Minibinder designs against a Sphingomonas nuclear transport factor 2 family protein

The starting design was a 72-residue minibinder that laid its strands against a nuclear transport factor 2 family protein from Sphingomonas. Nothing was tested in the laboratory, and all structures and effects on binding are computed predictions.

Target sequence: MTDTGDHILDRFYGALSRGDVVAVMACCTADVRVWHGFDRILQNRAAAAAGYAAFVAAFPERVVAAVDRQPTPGGCVQQFVLAVRTATGDRRAWPVCIVVRLEDGLIARLDEYVERGASFTPEGALTATCDIEPG

Starting binder sequence: SDGEYYLYVLKDDGTVIKLPISEDIDLSVIGDDYDGVALVIDIEYIDEILEKLAEYGISEDKVAKIPASYFQ

Structure prediction before any mutation:
Amino acid sequence: MTDTGDHILDRFYGALSRGDVVAVMACCTADVRVWHGFDRILQNRAAAAAGYAAFVAAFPERVVAAVDRQPTPGGCVQQFVLAVRTATGDRRAWPVCIVVRLEDGLIARLDEYVERGASFTPEGALTATCDIEPG
Amino acid sequence: SDGEYYLYVLKDDGTVIKLPISEDIDLSVIGDDYDGVALVIDIEYIDEILEKLAEYGISEDKVAKIPASYFQ
């Protein structure tokens, strides 16, 4: 997978998939804020970067698939499937929705909605293709 | 080991230090060239770990708090 997509979120998730947290954060403004529905904690840049680092360390294989993105006046809404392999070799995936605000082409705010308890096992190899559409 | 969680430290150069969480955690291995940390918040002695981080100079606003269900 390459991180050379046309949209900033394609670069962001490409970098995350390869585990390059420096490149992930390079897609963000200096004052970026990241929020997740499951904990409702607003993370500053340092906390967000550390959270992505923990995600990368916890899940050695990571794929973003079934991307569907709709523009908004301030950025976009994106639905996708996040698929991972755990350190013990189990495979898990979640449908995810994010609401993103951009400033000067960079991510200034990312709100993630995911039901952590509703994972499923993706079919076949971990690829960009899944049988289940996000929305 | 069993039920083990980690403190993840993002260094300024983009590398990640992964320290097992315990009451006796040794933060001196972190050094002073870090950006932020991530910590599982559902552990019994979470307040003690947060206090040690603060004493080491890692303010809570640099801590990504991760629920244990993240790893389920």

The site centred on an alanine-rich target helix running from about Arg45 to Ala58. The binder's Tyr8, Leu10, Val16, Ala38, Lys62 and Ala64 covered its alanines, with Leu10 also reaching the target's Val21. Binder Lys65 and Pro67 lay on the target's loop residues Ile41 and Phe38. Near the binder's C-terminus, Tyr70 met the target's Phe55 and Arg116, and Phe71 met its Ala58. Binder Asp61 and Gln72 made backbone hydrogen bonds to target Asn44 and Arg92, respectively.

Design 1. D35E lengthened an acidic side chain in the binder's third strand, where Asp35 had only grazed the target's Ala46 and Ala49. The change was predicted to strengthen binding greatly, and this became the best design so far. Glu35 grazed the same alanines, so the contacts did not explain the gain.

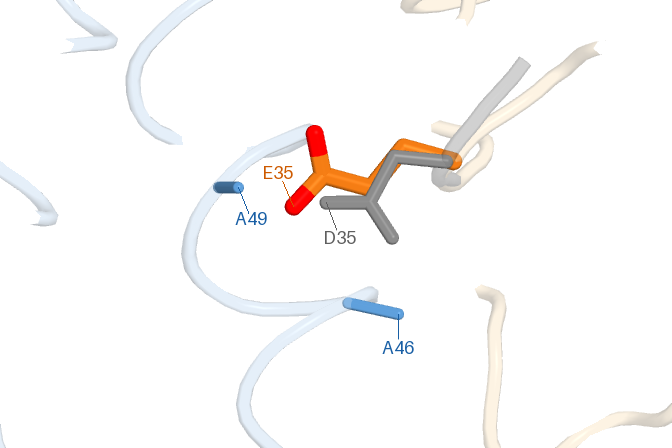
D35E beside target Ala46 and Ala49, with the old side chain gray, the new one orange and target residues blue. The close-ups each come from a single predicted structure, whose polar contacts are dashed; the text follows the consensus of the predictions, so the two can differ.

Design 2. L10I, A64I and Q72Y were added to design 1. Leu10 had rested on the target's Ala49 and Ala53, Ala64 on its Ala47, and Gln72 had bonded to its Arg92. The design ranked far worse and was dropped. It could not be placed reliably on the target. Isoleucine at position 64 may have crowded a close fit, but no change could be singled out.

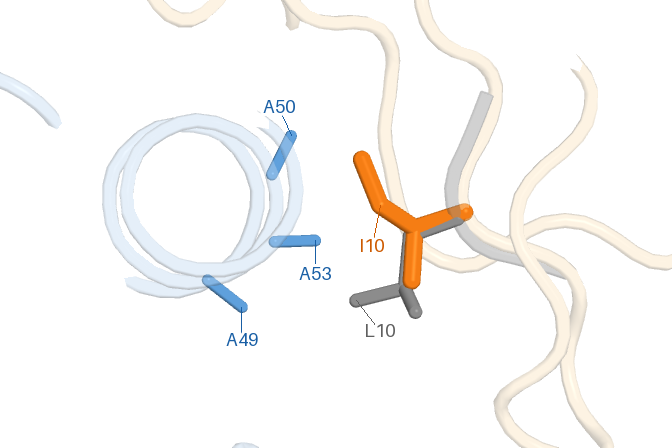
L10I, overlaid on the earlier pose, with target Ala49, Ala50 and Ala53.

Design 3. G36A and V40P altered the third strand, where Gly36 had skimmed the target's Ala46 and Ala50 and Val40 had no lasting contact. The pair was expected to hurt badly and was not kept. Ala36 settled on target Ala46, Pro67 reached target Asp39, and Tyr70 gained a backbone hydrogen bond to target Arg116. However, Lys62 left target Ala46, and Phe71 left target Ala58 and Phe59. An added methyl group or a strand-disrupting proline may have shifted the binder.

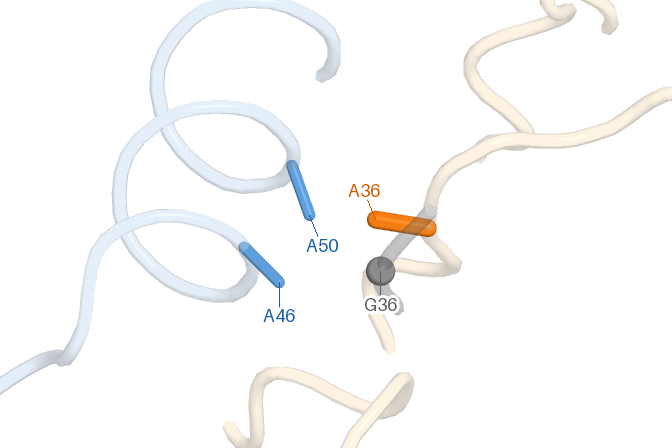
G36A with target Ala46 and Ala50.

Design 4. K62M, V63F and F71I came next. Lys62 had leaned on the target's Ala46, Val63 had brushed its Ala47, and Phe71 had nestled among its Ala54, Phe55, Ala58 and Phe59. This design was predicted to bind far worse and was discarded. No dependable pose emerged. Losing an aromatic ring from that hydrophobic patch was a plausible cause, as was the bulk of Phe63.

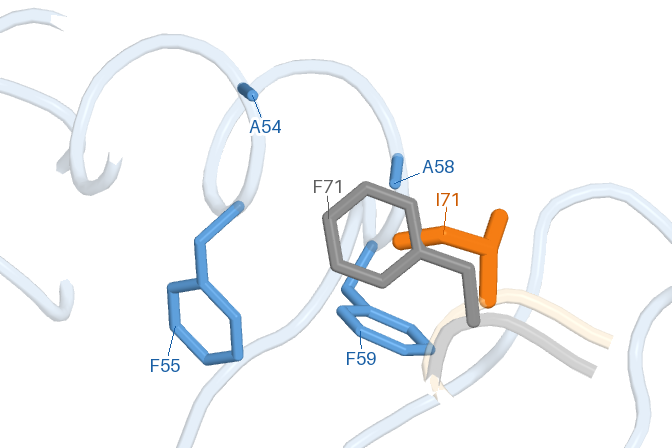
F71I with target Ala54, Phe55, Ala58 and Phe59.

Design 5. D61I and Q72Y replaced the loop residues that made backbone hydrogen bonds to the target's Asn44 and Arg92. Together they were predicted to be strongly deleterious, so design 1 stayed ahead. The binder's position became uncertain. Backbone bonds need no particular side chain, but isoleucine may have disfavored the loop shape that aspartate allowed. Tyr72, shared with design 2, was also suspect.

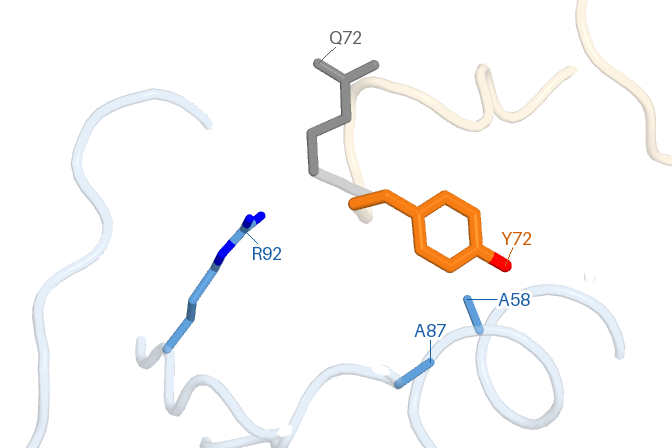
Q72Y with target Ala58, Ala87 and Arg92.

Design 6. L10I was paired with V37D. Leu10 had covered the target's Ala49 and Ala53, while Val37 had just reached its Ala50. The pair ranked far worse and was set aside. There was no trustworthy pose to inspect. Aspartate is a poor strand former and costly to bury, though the different branching of isoleucine could also have mattered.

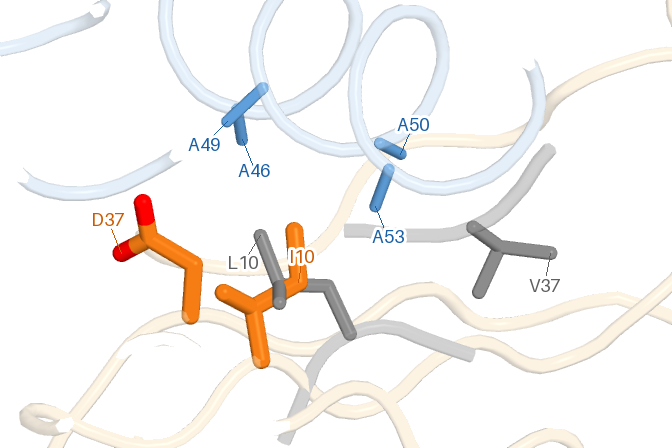
L10I and V37D with target Ala46, Ala49, Ala50 and Ala53.

Design 7. K62G, V63S and Q72A shortened side chains that had, respectively, lain on the target's Ala46, brushed its Ala47 and bonded to its Arg92. They were predicted to weaken binding and were not retained. Gly62 only skimmed target Asn44 and Ala47, Ser63 still brushed Ala47, and Ala72 preserved the backbone bond. Glycine and serine may have loosened the approach to the binder's fourth strand.

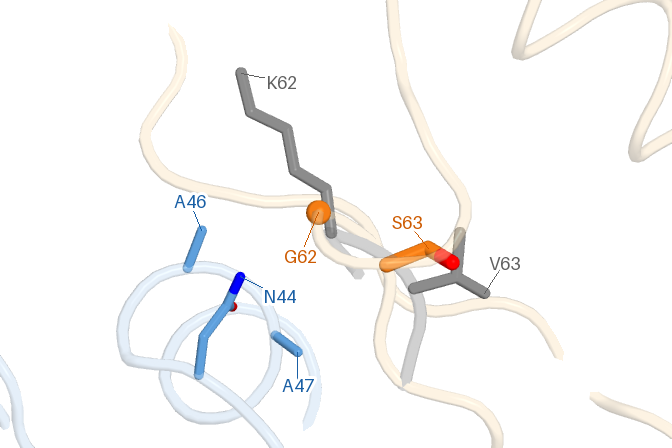
K62G and V63S with target Asn44, Ala46 and Ala47.

Design 8. A64S and I66V were small changes in the fourth strand. Ala64 had sat against the target's Ala47, and Ile66 had lightly touched its Gly51 and Ala54. Binding was predicted to be much weaker, and both were dropped. The complex could not be modelled with confidence. A hydroxyl facing a nonpolar surface, or a shorter side chain at position 66, may have spoiled the fit.

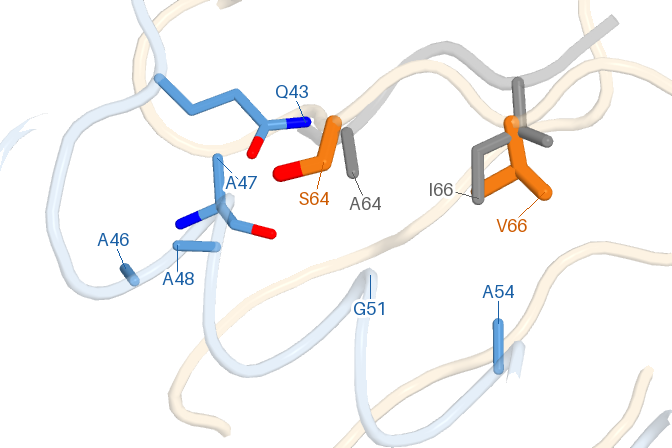
A64S and I66V, overlaid on the earlier pose, with target residues including Ala47, Gly51 and Ala54.

Design 9. S22T and I41T changed a binder loop and the third strand, at positions with no lasting target contact. They were predicted to be beneficial and joined D35E in the best design so far. Neither threonine engaged the target, but Tyr70 gained a backbone hydrogen bond to target Arg116. The effect was presumably indirect, and design 3 had shown that this bond alone guaranteed nothing.

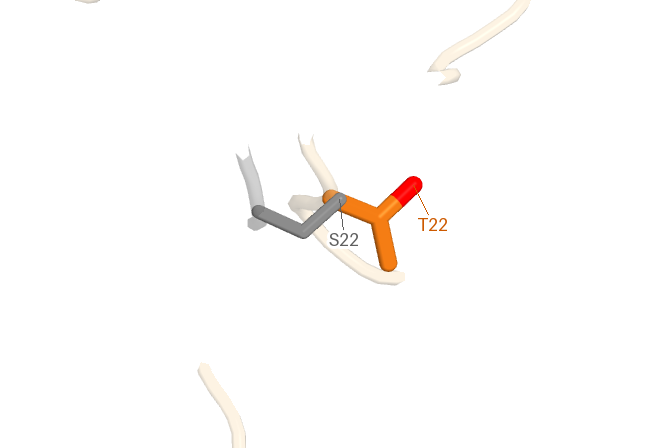
S22T, with no target residue near enough to be drawn.

Design 10. A38E and K65S were made on design 9. The binder's Ala38 had pressed on the target's Ala50, and Lys65 had grazed the target's Asp39 and Ile41. This combination ranked far worse and was abandoned. No reliable pose was found. A glutamate probably had neither room nor a charge partner against Ala50, although removing a lysine near Asp39 may have contributed.

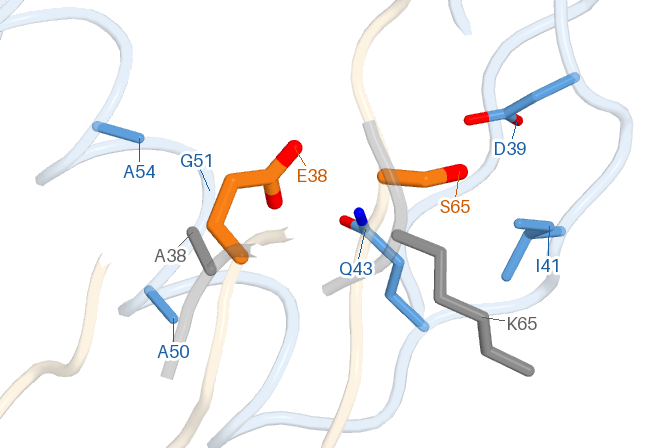
A38E and K65S with target residues including Asp39, Ile41 and Ala50.

Design 11. I43P, in the binder's first helix, came with S59D, in a loop. Neither old residue had held a steady contact with the target. The changes were expected to help, and both entered the best design so far. The new residues also stayed clear of the target, leaving the gain unexplained by contacts. They may have favored the binder's own local shape.

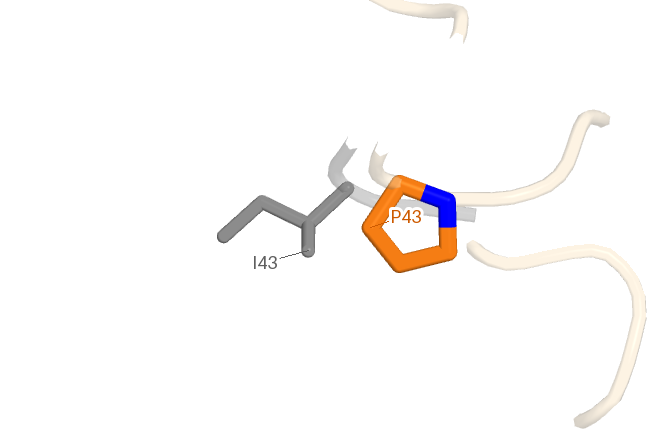
I43P, with no target residue within drawing range.

Design 12. L10P and Q72G were applied to design 11, replacing the leucine on the target's Ala49 and Ala53 and the glutamine bonded to its Arg92. They were predicted to weaken binding sharply and were rejected. Pro10 lay on target Ala50 and Ala53, and Gly72 kept the backbone bond, but Tyr70 lost its bond to target Arg116. Proline, lacking an amide hydrogen, may have distorted the first strand.

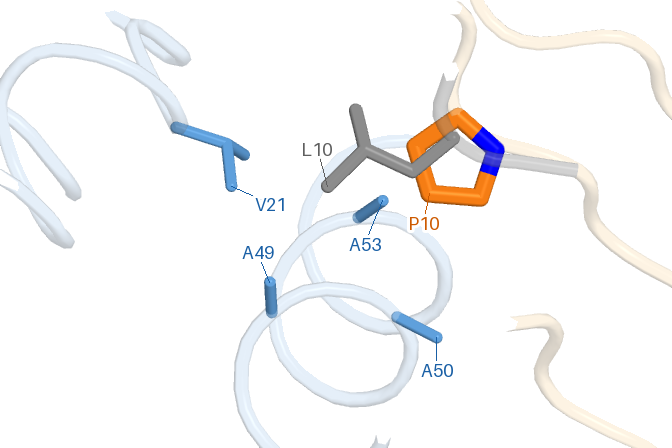
L10P with target Val21, Ala49, Ala50 and Ala53.

Design 13. E35K, V37N and K65R were combined. By now Glu35 formed a salt bridge with the target's Arg45, while Val37 and Lys65 lightly touched its Ala50 and Asp39, respectively. The design was predicted to bind much worse, leaving design 11 in place. Its pose was uncertain. Putting a positive charge near Arg45 was a likely cause, though Asn37 also removed a hydrophobic strand residue.

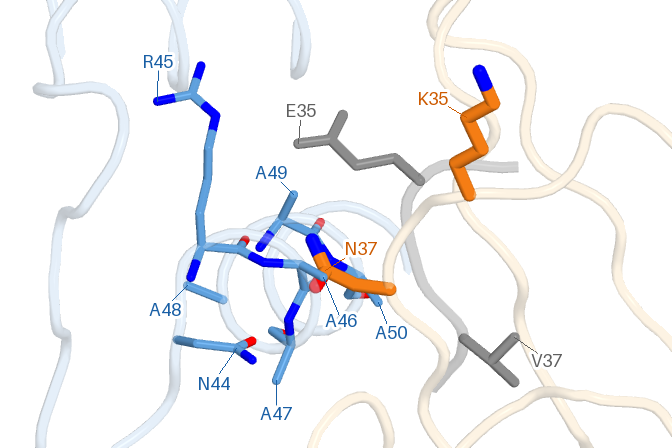
V37N and E35K, overlaid on the earlier pose, with the target stretch from Asn44 to Ala50.

Design 14. K62S alone shortened the lysine resting on the target's Ala46. The change was predicted to be neutral and was not adopted. Ser62 made only glancing contact with target Asn44, Ala46 and Ala47. The lysine's packing thus seemed dispensable, suggesting that design 7 had suffered from glycine itself or from its other changes.

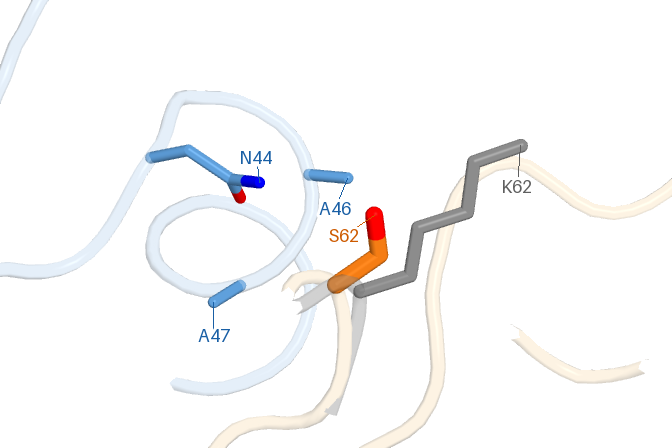
K62S with target Asn44, Ala46 and Ala47.

Design 15. L10F and E35K replaced the leucine on the target's Ala49 and Ala53 and the glutamate paired with its Arg45. The result ranked far worse and was discarded. Phe10 kept both alanines and reached target Val21, but Lys35 merely brushed target Ala46, and Tyr70 lost its bond to target Arg116. Loss of the salt bridge fitted design 13 as well, although the larger ring could have shared the blame.

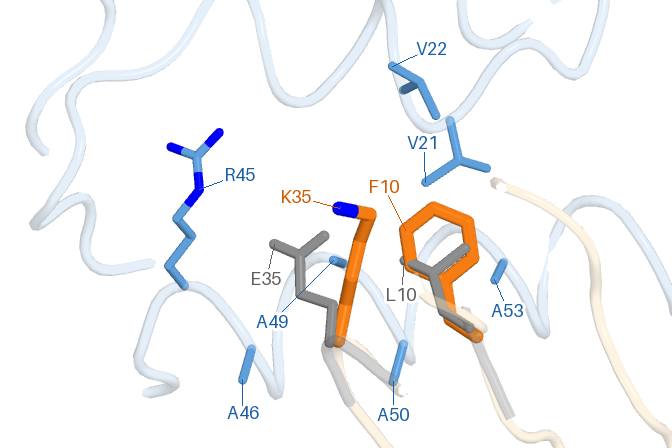
L10F and E35K with target residues including Val21, Arg45, Ala49 and Ala53.

Design 16. V37Y enlarged a residue that had only skimmed the target's Ala50. This single change was expected to hurt greatly and was not carried forward. Tyr37 grazed target Ala46 and Ala50, while Leu10 gained packing on Ala50 and Lys65 on the target's Ile41. These added contacts did not explain the loss. Since aspartate and asparagine had also appeared in poorly ranked designs, valine may have been needed to support the strand.

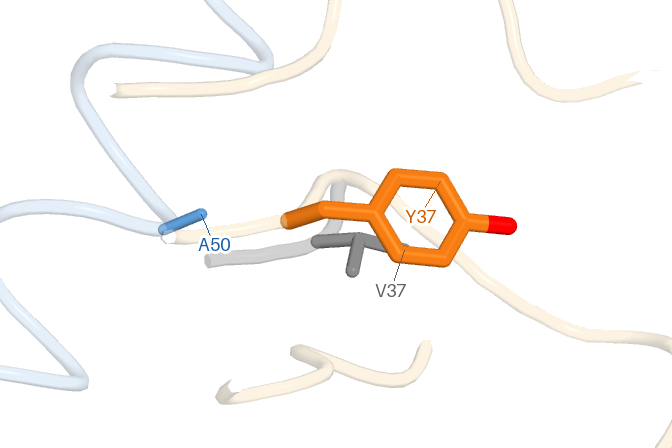
V37Y with target Ala50.

Design 17. Y8M, K62V and Q72L were introduced together. Tyr8 had covered the target's Ala54 and Ala57, Lys62 had lain on its Ala46, and Gln72 had bonded to its Arg92. The set was predicted to strengthen binding and became the best design so far. Met8 extended its packing to target Ala53, Val62 stayed on Ala46, and Leu72 gave up the hydrogen bond, only brushing target Thr86 and Arg92. Flexible methionine may have followed the helix more closely, but its share of the gain was not isolated.

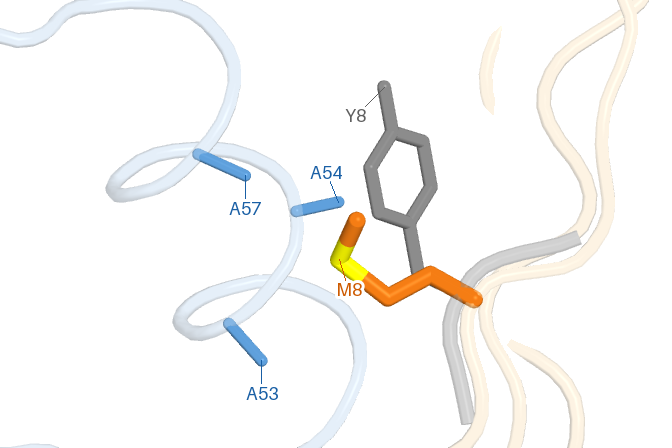
Y8M with target Ala53, Ala54 and Ala57.

Design 18. L10N, made on design 17, replaced the leucine lying on the target's Ala49 with a polar residue of similar size. It was predicted to be strongly deleterious and was dropped. The binder no longer had a dependable pose. Alanine's methyl group offers an amide no partner, and the earlier designs with isoleucine, proline or phenylalanine hinted that leucine's shape mattered too.

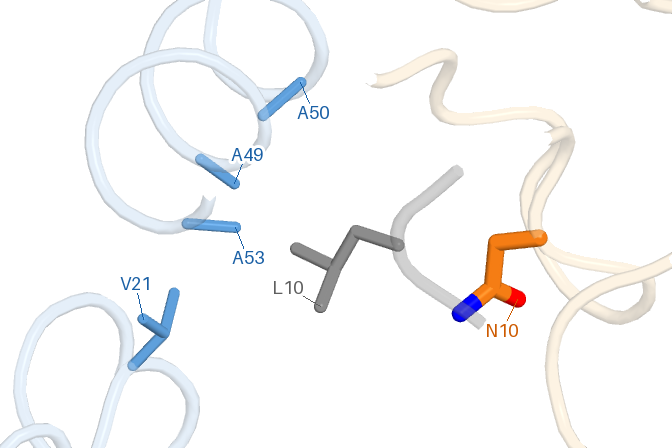
L10N, overlaid on the earlier pose, with target Val21, Ala49, Ala50 and Ala53.

Design 19. V40T and I66R added polarity where Val40 had brushed the target's Ala54, and Ile66 its Gly51 and Ala54. The pair ranked far worse and was not kept. No convincing placement was obtained. A long, charged arginine probably suited this close, nonpolar spot poorly, though threonine's effect could not be separated.

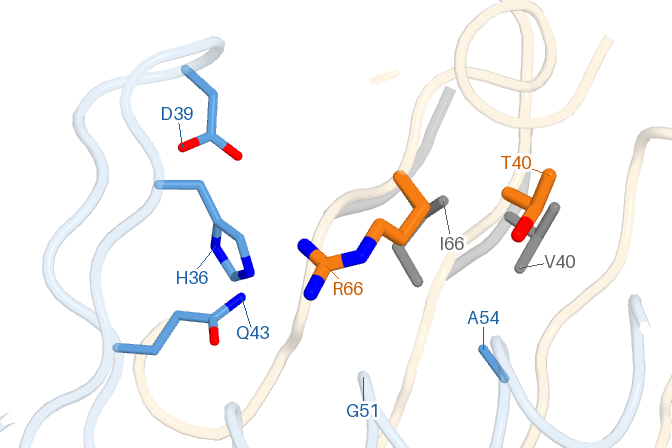
I66R and V40T with target residues including Asp39, Gly51 and Ala54.

Design 17 was the best overall, carrying Y8M, S22T, D35E, I41T, I43P, S59D, K62V and Q72L. It ranked far better than the start, and its interface was predicted with confidence.

Final binder sequence: SDGEYYLMVLKDDGTVIKLPITEDIDLSVIGDDYEGVALVTDPEYIDEILEKLAEYGIDEDVVAKIPASYFL

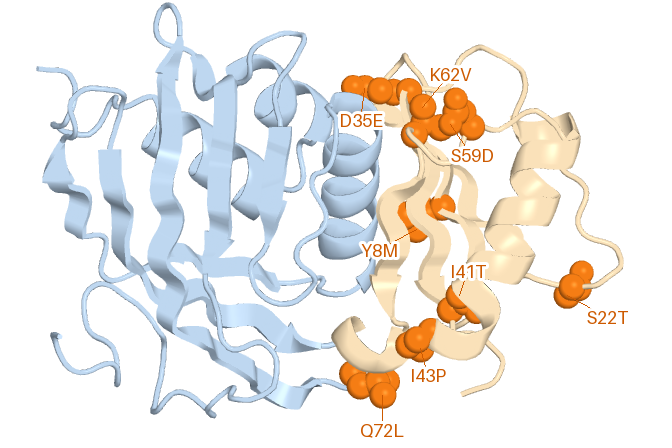
The final complex, with the target pale blue, the binder pale orange and side chains that differ from the start as orange spheres.

The predictions favor a close, nonpolar cover over the target's alanine-rich helix: binder Met8 on Ala53, Ala54 and Ala57, Leu10 on Ala49, and small alanines at positions 38 and 64 against Ala50 and Ala47. They favor glutamate at binder position 35, within reach of target Arg45. They also support keeping aromatic Phe71 against the target's Phe55 and Phe59, and Asp61 beside its Asn44, though both were changed only alongside other residues. Tyr70, on target Phe38 and Arg116, was never varied. Binder position 62 accepted serine or valine, and the bond from position 72 appeared dispensable.

The clearest things to avoid are a polar residue at binder position 10 and a bulky one in place of Val37. With less certainty, the predictions also argue against lysine at position 35, proline within the strands, and larger or polar side chains at positions 38, 64 and 66. Positions away from the interface deserve attention too, since changes there were predicted to help without touching the target.